# Mutating an antibody Fv against a DUF218 protein

The starting design was an antibody Fv set against a DUF218 domain-containing protein from unclassified Bacteroidota. Every structure and binding effect described here was predicted by computer, not measured.

Target sequence: MLLFFSNNFVFDEFMRSWEMKMVNINGKNYDVGVLLGGGIVTYDKAFDRYIFRKNTDRLWQTIELYKTGIIKKMLISGGPGSLSYRNYNEADLIKKYLLRIGIDSADIIVDNKSDNTYQNAFYCAKIIKEVFPNGKYLLITSSYHMRRSNACFAKQGIVADLYPVDKYAGDVRNMNLEHIIVPNIITFSNWSLLFHEWIGYVVYLFSGYL

Starting design: VH: EVQLQESGPSLVKPSQTLSLTCSVTGDSVDLGLNSWIRKFPGNKLEYMGYIDRNGDIYYHPSLKSRISITRDTSKNQYYLQLNSVTTEDTATYYCARGYAFYWGQGTSVTVSS VL: DIVLTQSPATLSVTPGDSVSLSCRASQSIYNYLHWYQQKSHESPRLLIKYANQLDSGIPSRFSGSGSGTDFTLSINSVETEDFGMYFCQQNKKTIKTFGGGTKLEIK

Modelled complex:
Amino acid sequence: MLLFFSNNFVFDEFMRSWEMKMVNINGKNYDVGVLLGGGIVTYDKAFDRYIFRKNTDRLWQTIELYKTGIIKKMLISGGPGSLSYRNYNEADLIKKYLLRIGIDSADIIVDNKSDNTYQNAFYCAKIIKEVFPNGKYLLITSSYHMRRSNACFAKQGIVADLYPVDKYAGDVRNMNLEHIIVPNIITFSNWSLLFHEWIGYVVYLFSGYL
Amino acid sequence: EVQLQESGPSLVKPSQTLSLTCSVTGDSVDLGLNSWIRKFPGNKLEYMGYIDRNGDIYYHPSLKSRISITRDTSKNQYYLQLNSVTTEDTATYYCARGYAFYWGQGTSVTVSS
Amino acid sequence: DIVLTQSPATLSVTPGDSVSLSCRASQSIYNYLHWYQQKSHESPRLLIKYANQLDSGIPSRFSGSGSGTDFTLSINSVETEDFGMYFCQQNKKTIKTFGGGTKLEIK
């Protein structure tokens, strides 16, 4: 049991089957890129600085897509944990950061009402239908989360291309001997993440969210 | 189905504050982007400013020193205050939503002594 | 500020004519250009979103084209109900701006 759940190679096989493939975005552009929050950034008021968390790849990839012209605007949807920051919502905090680094406020749209993936899809769909009817949409979230997220968005009638980031396993096997054999404590944490998504998908299915 | 209705005075004296209310029905005021737009005599439109979904407010630079836009989610309303008005502020004032995709019916405001 | 220049300022036509109204932006606004109609004693009404997307309920005789800096609103076979003011509006930048308008009037 401990050797099984500490083995990176074993974990990667299960995660690889769960992760979704990225679409080819060459030569494409999108009216809006939808960034799903959750563990991206917190704010340290004492030092007036942002603290970037484990899911920060979602944010950096969204910024790059914007700066290279692939997405015209960003729709930032908040995630779990917004209640832990002195009345700050994570989506509002991300917007403040983007403004600080010089992104035009006209290109940032916020959903600060969501606390879960179902609500991300629900409120983002309302915004998209109001502001970007008949547009092209790109959904940006961590690869492990994409399957459940896309299912929620599809339930709300939003068909988007998928841009999974923050890959854990990816499409190419890591055949490094250390990766295959050596136990790793981080792998237990990664299993917890995968189990959360598996259980969450089933719960959402029975709740009618999918 | 979103409906916007302006209300407020039709006559304001110079140097006073113009205060207008927009009542929103069919959706929550904080789930959309709400703006104020005015039309001058001579058919010129000015986008005065807006309050976005998260409560951030943006004003036209020419008005920034004298304009205030606020909202009240419990009443499902948002407001315009324009300080130190002059006869040049005589216009039809509209509330709008989705930037300018939905318009109220407008209220005519005259600034004169 | 992005300046939108509409031309002509006034366009006199007979019902049944086909017309084109121009809107030119001082810098590229991609497709973030919207068209509005305002008849006498009415509020402005959205016609075209994002340069070429016809809004729900707008007759198909209206169409929009262009991108970047040059935009055109076309009305195929003008009807008597189409006379009034037409405005373009940019939504690319935080500071939104309108064009000066084109008055469509009966000849």
């Amino acid at each position: 049991m401990l050797l099984f759940f500490s083995n990176n190679f074993v974990f990667d096989e299960f995660m690889r089957s769960w992760e979704m493939k990225m679409v080819n975005i060459n030569g494409k552009n999108y009216d809006v890129g939808v960034l799903l929050g959750g563990g991206i950034v917190t704010y340290d008021k004492a030092f007036d600085r942002y603290i970037f968390r484990k899911n920060t790849d979602r944010l950096w990839q969204t910024i790059e897509l914007y700066k290279t012209g692939i997405i015209k605007k960003m729709l930032i949807s908040g995630g779990p944990g917004s209640l832990s920051y002195r009345n700050y919502n994570e989506a509002d905090l991300i917007k403040k950061y983007l403004l600080r680094i010089g992104i035009d406020s006209a290109d940032i749209i916020v959903d600060n009402k969501s606390d879960n993936t179902y609500q991300n899809a629900f409120y983002c769909a309302k915004i998209i239908k109001e502001v970007f009817p008949n547009g092209k949409y790109l959904l940006i979230t961590s690869s492990y989360h994409m399957r459940r997220s896309n299912a929620c968005f599809a339930k709300q009638g939003i068909v988007a291309d998928l841009y999974p980031v923050d890959k854990y396993a990816g499409d190419v096997r890591n055949m490094n001997l250390e990766h295959i054999i050596v136990p790793n404590i981080i792998t237990f944490s990664n299993w917890s993440l995968l189990f959360h998504e598996w259980i969450g998908y089933v719960v959402y299915l029975f709740s009618g969210y999918l | 189905e979103v409906q916007l209705q302006e209300s407020g005075p039709s006559l304001v004296k110079p140097s006073q504050t113009l205060s207008l209310t927009c009542s929103v029905t069919g959706d929550s005021v904080d789930l959309g982007l709400n703006s104020w737009i005015r039309k001058f005599p001579g058919n010129k439109l000015e986008y005065m400013g807006y309050i976005d979904r998260n409560g951030d407010i943006y004003y036209h630079p020419s008005l920034k020193s004298r304009i205030s836009i606020t909202r009240d989610t419990s009443k499902n309303q948002y407001y315009l205050q324009l300080n130190s008005v002059t006869t040049e502020d005589t216009a039809t004032y509209y509330c709008a939503r989705g930037y300018a995709f939905y318009w109220g019916q407008g209220t005519s405001v005259t600034v004169s002594s | 500020d992005i300046v939108l220049t509409q031309s002509p300022a006034t366009l006199s036509v007979t019902p049944g004519d086909s017309v084109s109204l121009s809107c030119r932006a001082s810098q590229s606004i991609y497709n973030y250009l919207h068209w509005y109609q305002q008849k006498s004693h009415e509020s402005p009404r959205l016609l075209i979103k994002y340069a070429n997307q016809l809004d729900s309920g707008i007759p198909s005789r209206f169409s929009g084209s262009g991108s970047g800096t040059d935009f055109t609103l076309s009305i195929n076979s003008v009807e008597t109900e189409d006379f009034g003011m037409y405005f373009c509006q940019q939504n690319k930048k935080t500071i939104k701006t309108f064009g000066g308008g084109t008055k469509l009037e009966i000849k």

Numbering runs sequentially along each chain, without an antibody scheme. Binder residues are marked VH or VL, and all others belong to the target.

VH D27 and D30 formed salt bridges with target K126 and K113, while VH D52 and D56 paired with target K95. VH L31 lay against target K113 and Y123, and VH R53 reached target I127 and E130. VL Y32 rested on target K72 and K73, and CDR-L3 made polar contacts with target D104, S105 and D107. Each candidate was compared with the baseline, the best design up to that point.

## Candidate 1

VH D27→N, VH Y58→R and VL Y32→R together greatly weakened predicted affinity. No reliable pose emerged. The mutations removed the charge pairing with target K126 and replaced tyrosines resting on target S105, K72 and K73. Adding positive charge near so many lysines may have been costly.

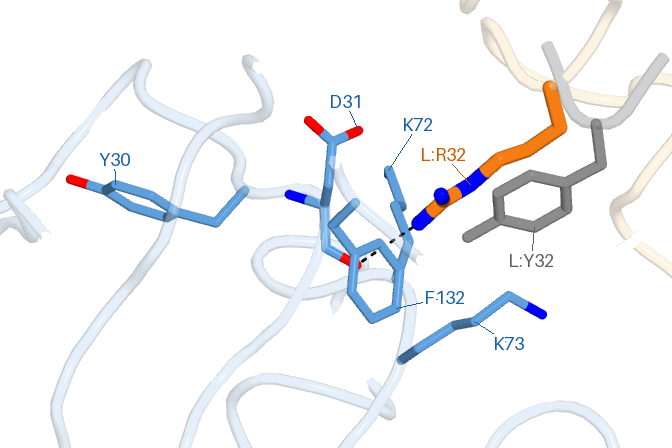
VL Y32→R near target K72 and K73, with the old side chain gray, the new one orange and target residues blue. Dashes in these pictures mark polar contacts in a single prediction; the text counts only contacts that most of the models share.

## Candidate 2

With VH R97→K, the binder was predicted to bind much less tightly. This CDR-H3 arginine had only grazed target E130, and the lysine version could not be placed with confidence. The charge was unchanged, and so faint a contact did not explain the loss.

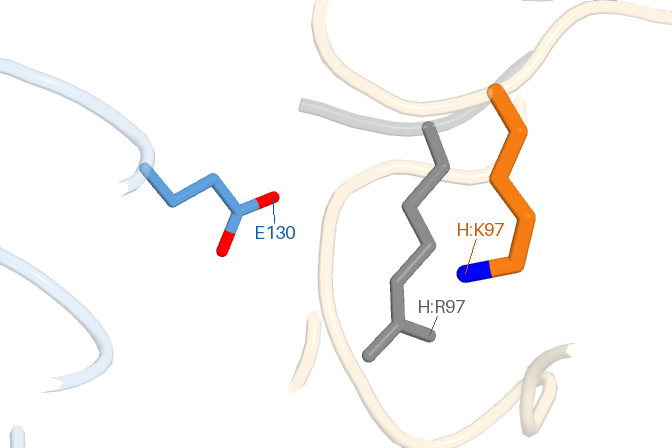
VH R97→K beside target E130.

## Candidate 3

VH D30→L and VH Y58→L, placed in the baseline, shifted predicted binding sharply for the worse. Leucine could not reproduce the salt bridge to target K113, and the ring against target S105 was gone too. Without a dependable pose, neither loss could be singled out.

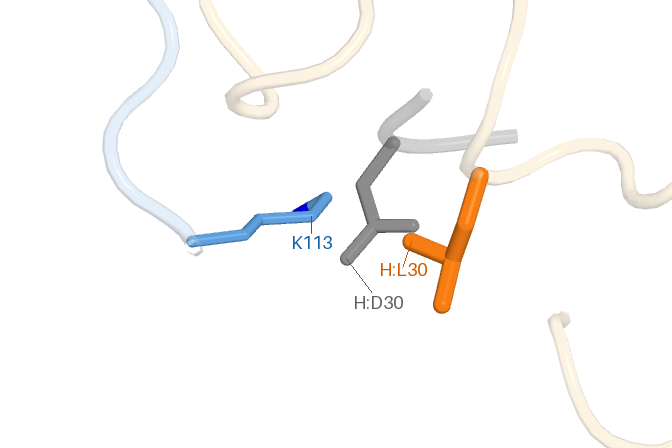
VH D30→L beside target K113.

## Candidate 4

With VH L33→F, the modelled complex seemed more tightly bound. In CDR-H1, leucine had merely brushed target E130. Phenylalanine packed against target I109 and V131 and made a backbone hydrogen bond to E130, while VH Y99 also settled onto V131. The larger ring probably covered hydrophobic surface that leucine had missed. This became the baseline.

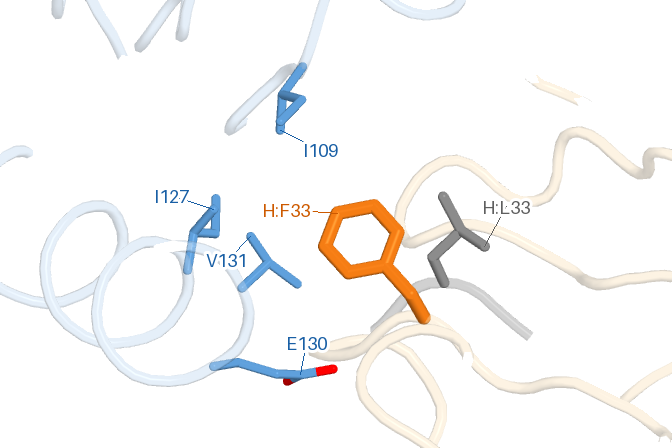
VH L33→F among target I109, I127, E130 and V131.

## Candidate 5

Computationally, the binder carrying VH L31→W and VL K49→F bound far less well than the baseline. The leucine had nestled against target K113, Y123 and K126, and the framework lysine against target P133. The bulkier rings may not have fitted, but no trustworthy pose was available to show it.

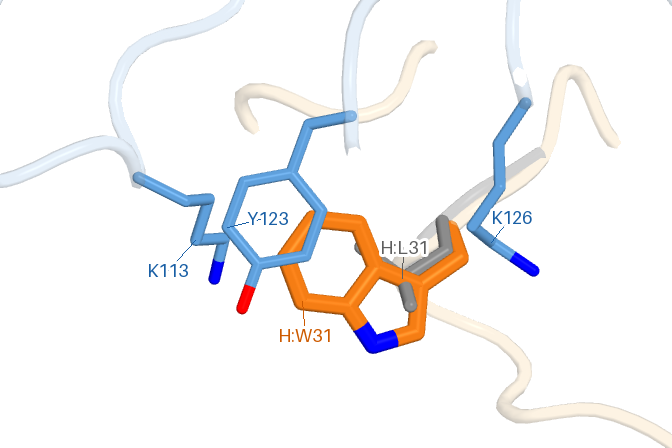
VH L31→W near target K113, Y123 and K126.

## Candidate 6

VH N54→T left predicted affinity about as it was. The CDR-H2 asparagine had skimmed target D92, K95, V110 and N112, whereas threonine, with its methyl group, packed against V110. That contact brought no clear benefit, and the baseline stayed.

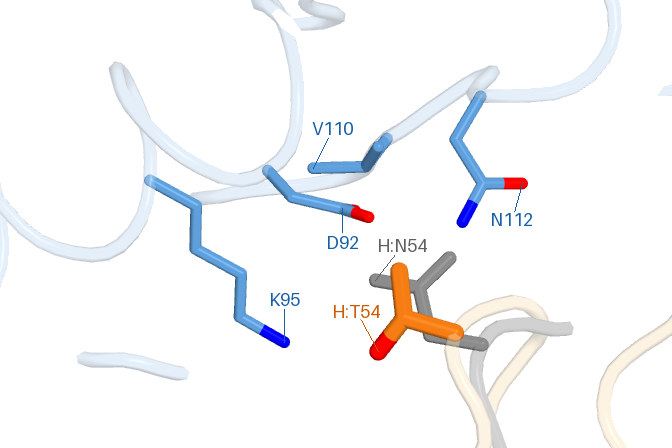
VH N54→T near target D92, K95, V110 and N112.

## Candidate 7

With VL Y32→K, K93→F and T94→I, the binder appeared far more weakly bound in the prediction. Its pose was uncertain. The hydrophobic replacements could not keep the salt bridge to target D104 or a side-chain hydrogen bond to S105, and the new lysine might have been repelled by target K72 and K73.

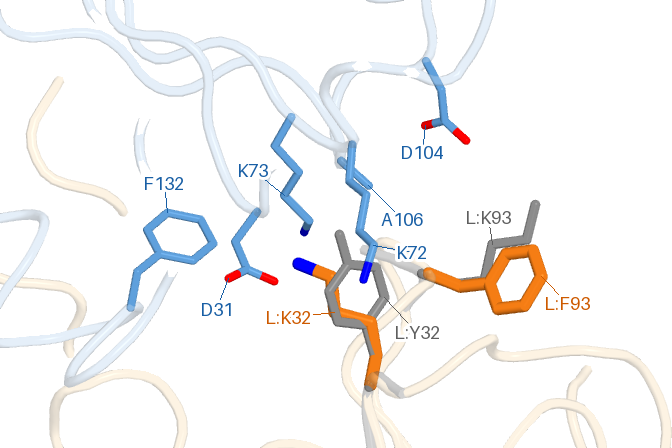
VL Y32→K and K93→F, laid onto the earlier design's pose near target K72, K73 and D104.

## Candidate 8

Adding VH F33→V, VH N54→T and VL T94→H to the baseline shifted predicted binding strongly for the better. VL H94 kept threonine's hydrogen bond to target S105, packed against S105 and A106, and bonded to the A106 backbone. VH T54 lay against target V110 and N112. VH V33 gave up the ring's packing but kept the backbone bond to target E130, which regained its salt bridge with VH R53 and lost its bond to VH G98.

Histidine's ability to both pack and hydrogen-bond offered a plausible explanation, though it was never tested alone. All three mutations entered the baseline.

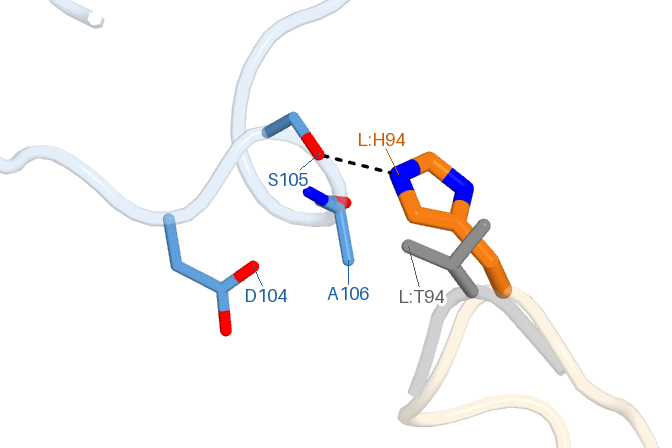
VL T94→H beside target D104, S105 and A106.

## Candidate 9

With VH R53→N, VH G98→N and VL Y32→M, the modelled complex seemed much more loosely bound. VH N53 traded packing on target I127 and the E130 salt bridge for a bond to the V110 backbone. VH N98 engaged target E130, and VL M32 still rested on target K72 and K73. CDR-L3 gained polar contacts, but VH V33 lost its bond to target E130 and VH F101 left V131. Those losses may have outweighed the gains.

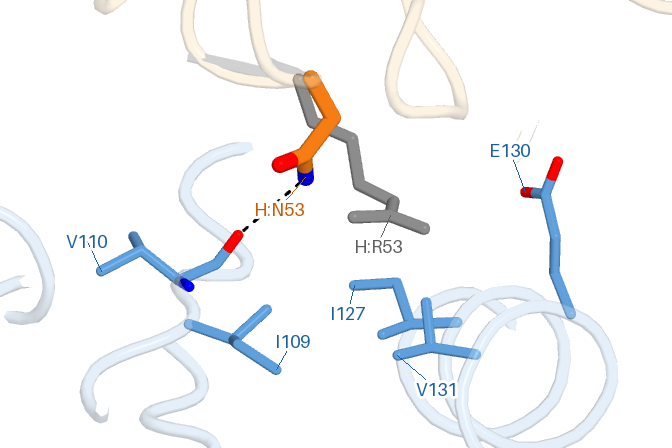
VH R53→N near target V110, I127 and E130.

## Candidate 10

Computationally, the binder carrying VH Y58→D and Y99→F fell far behind the baseline. The first tyrosine had been in glancing contact with target K95, and the second had packed against V131. An acid near lysine and the removal of a hydroxyl both looked reasonable, yet no credible pose resulted. The old contacts did not explain why.

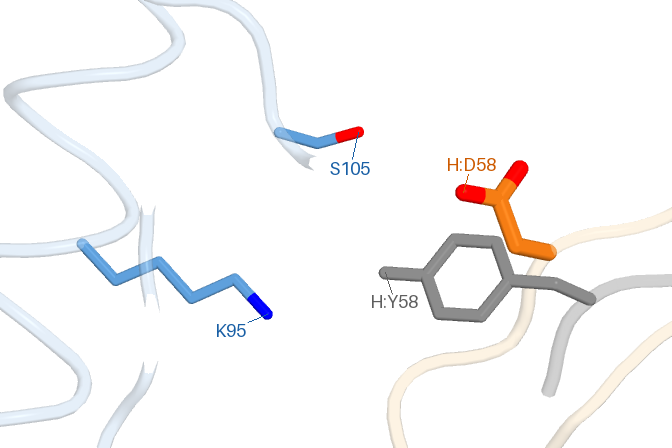
VH Y58→D near target K95 and S105.

## Candidate 11

VL I95→L made little difference to predicted affinity. Neither side chain at this CDR-L3 position touched the target consistently, which suggested the swap was peripheral. The baseline kept its isoleucine.

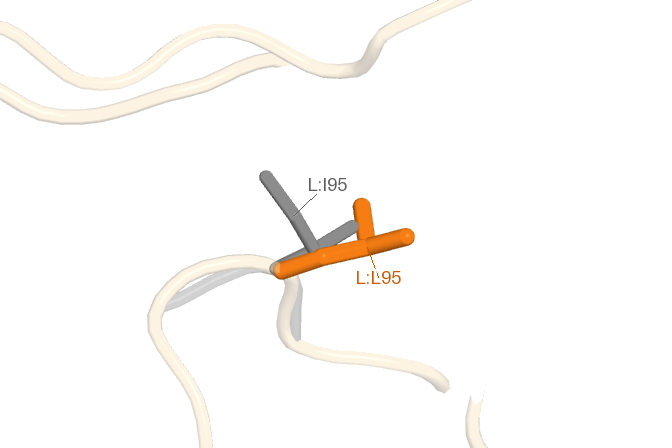
VL I95→L, with no target residue close enough to be drawn.

## Candidate 12

With VH V33→F and R53→P, the binder was predicted to bind more tightly. The restored ring packed against target I109, I127 and V131, keeping the backbone bond to E130. Proline gave up arginine's contacts with target I127 and E130 and made a backbone hydrogen bond to K113. VH D30 exchanged its salt bridge with target K113 for a backbone bond, VH R97 packed against target E130, and VH R71 came near the like-charged target K113.

The compact proline may have left room for phenylalanine to reach target I127. Both mutations were carried forward.

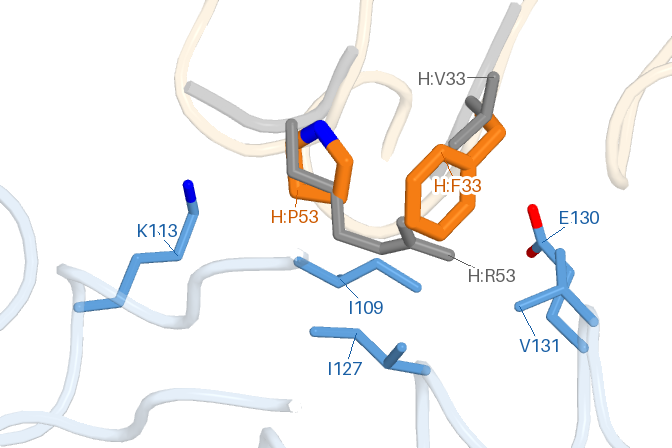
VH V33→F and R53→P among target I109, K113, I127, E130 and V131.

## Candidate 13

Introducing VH D27→E, VH P53→D and VL H94→E moved predicted binding far in the unfavorable direction. No convincing pose was found. The old residues had engaged target K126, K113 and the S105–A106 pair, respectively. All three replacements were acids near acidic target residues such as E130 and D104, so repulsion was a possible cause.

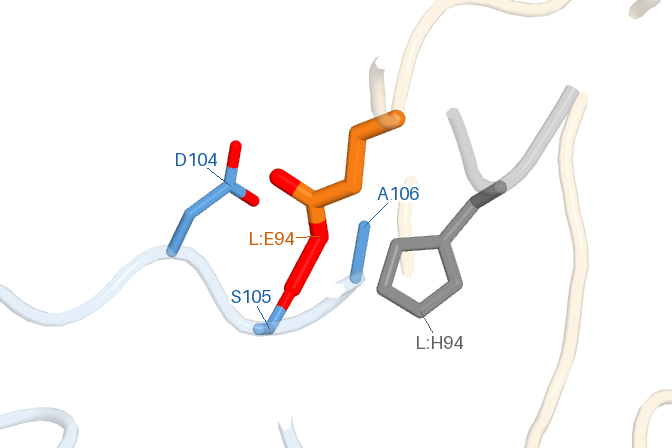
VL H94→E near target D104, S105 and A106.

## Candidate 14

With VL Y32→D, K49→N and H94→Y, the modelled complex seemed more loosely bound. VL D32 replaced packing on target K72 and K73 with a salt bridge to K73, and VL N31 and N91 gained hydrogen bonds. However, VL N49 scarcely reached target P133, and VL Y94 kept only a faint touch on target S105 and A106. The new polar contacts apparently did not make up for the lost fit.

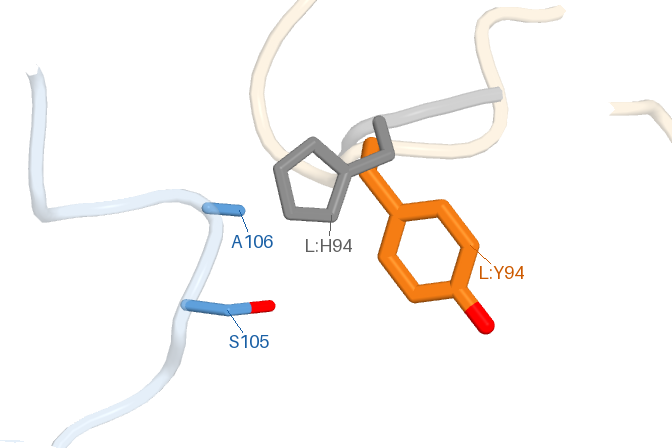
VL H94→Y beside target S105 and A106.

## Candidate 15

Computationally, the binder carrying VH P53→Y bound less well than the baseline. Tyrosine kept the backbone bond to target K113, hydrogen-bonded to D111 and packed against D111, K113 and I127. These richer contacts did not account for the decline.

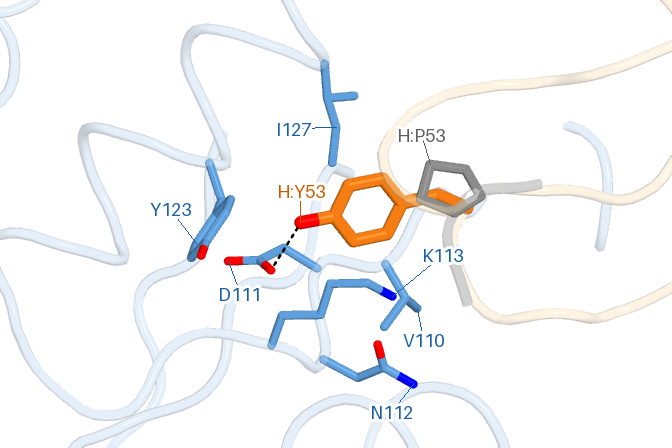
VH P53→Y near target D111, K113 and I127.

## Candidate 16

VH G32→K and T54→Q lowered predicted affinity substantially. Lysine packed against target E130, which glycine had only skirted. Glutamine kept threonine's packing on target V110 and N112 and added a bond to the V110 backbone. Other contacts formed around target E130, P133 and N134, but VH D27 lost its salt bridge to target K126 and VH D30 its packing on target K113. The new side chain may have displaced CDR-H1.

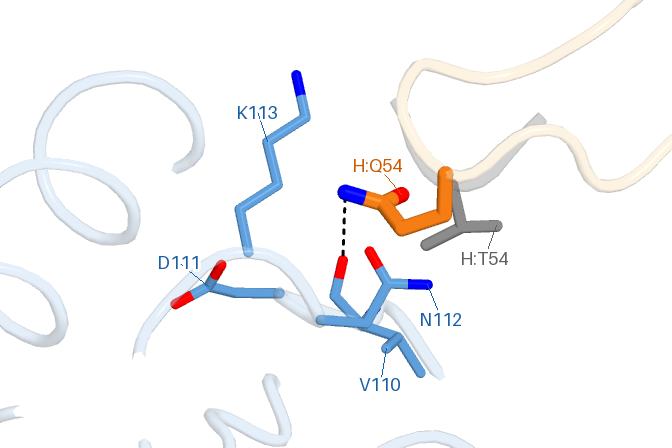
VH T54→Q near target V110 and N112.

## The final design and what the target wants

Candidate 12 was the best overall, with a confidently modelled interface and far better predicted binding than the start. It carried VH L33→F, R53→P and N54→T, plus VL T94→H.

Final design: VH: EVQLQESGPSLVKPSQTLSLTCSVTGDSVDLGFNSWIRKFPGNKLEYMGYIDPTGDIYYHPSLKSRISITRDTSKNQYYLQLNSVTTEDTATYYCARGYAFYWGQGTSVTVSS VL: DIVLTQSPATLSVTPGDSVSLSCRASQSIYNYLHWYQQKSHESPRLLIKYANQLDSGIPSRFSGSGSGTDFTLSINSVETEDFGMYFCQQNKKHIKTFGGGTKLEIK

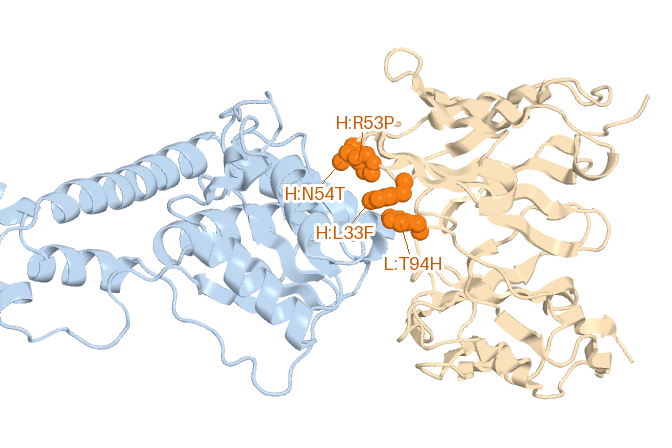
The whole final complex, with the target pale blue, the binder pale orange and side chains that differ from the start as orange spheres.

The predictions favored a hydrophobic center with polar edges. Phenylalanine at VH 33 covered target I109, I127 and V131, joined at V131 by VH Y99 and F101 and VL Y50. Proline beat tyrosine at VH 53, and arginine far outdid lysine at VH 97, beside target E130. Histidine at VL 94 suited target S105 and A106, though its support came from combined mutations, while threonine at VH 54 was neutral alone.

At the edges, the favored design kept VH D27 and D56 opposite target K126 and K95, VH D30 and L31 against target K113, and VL K93 opposite target D104. It also retained tyrosines at VH 58 and VL 32. Every candidate replacing either fared worse, although always alongside other mutations.

The predictions argued against placing like charges together, crowding VH 31 and 32, or stripping polar groups from CDR-L3, with the same caution about combined changes. They also showed that extra contacts alone did not guarantee tighter modelled binding.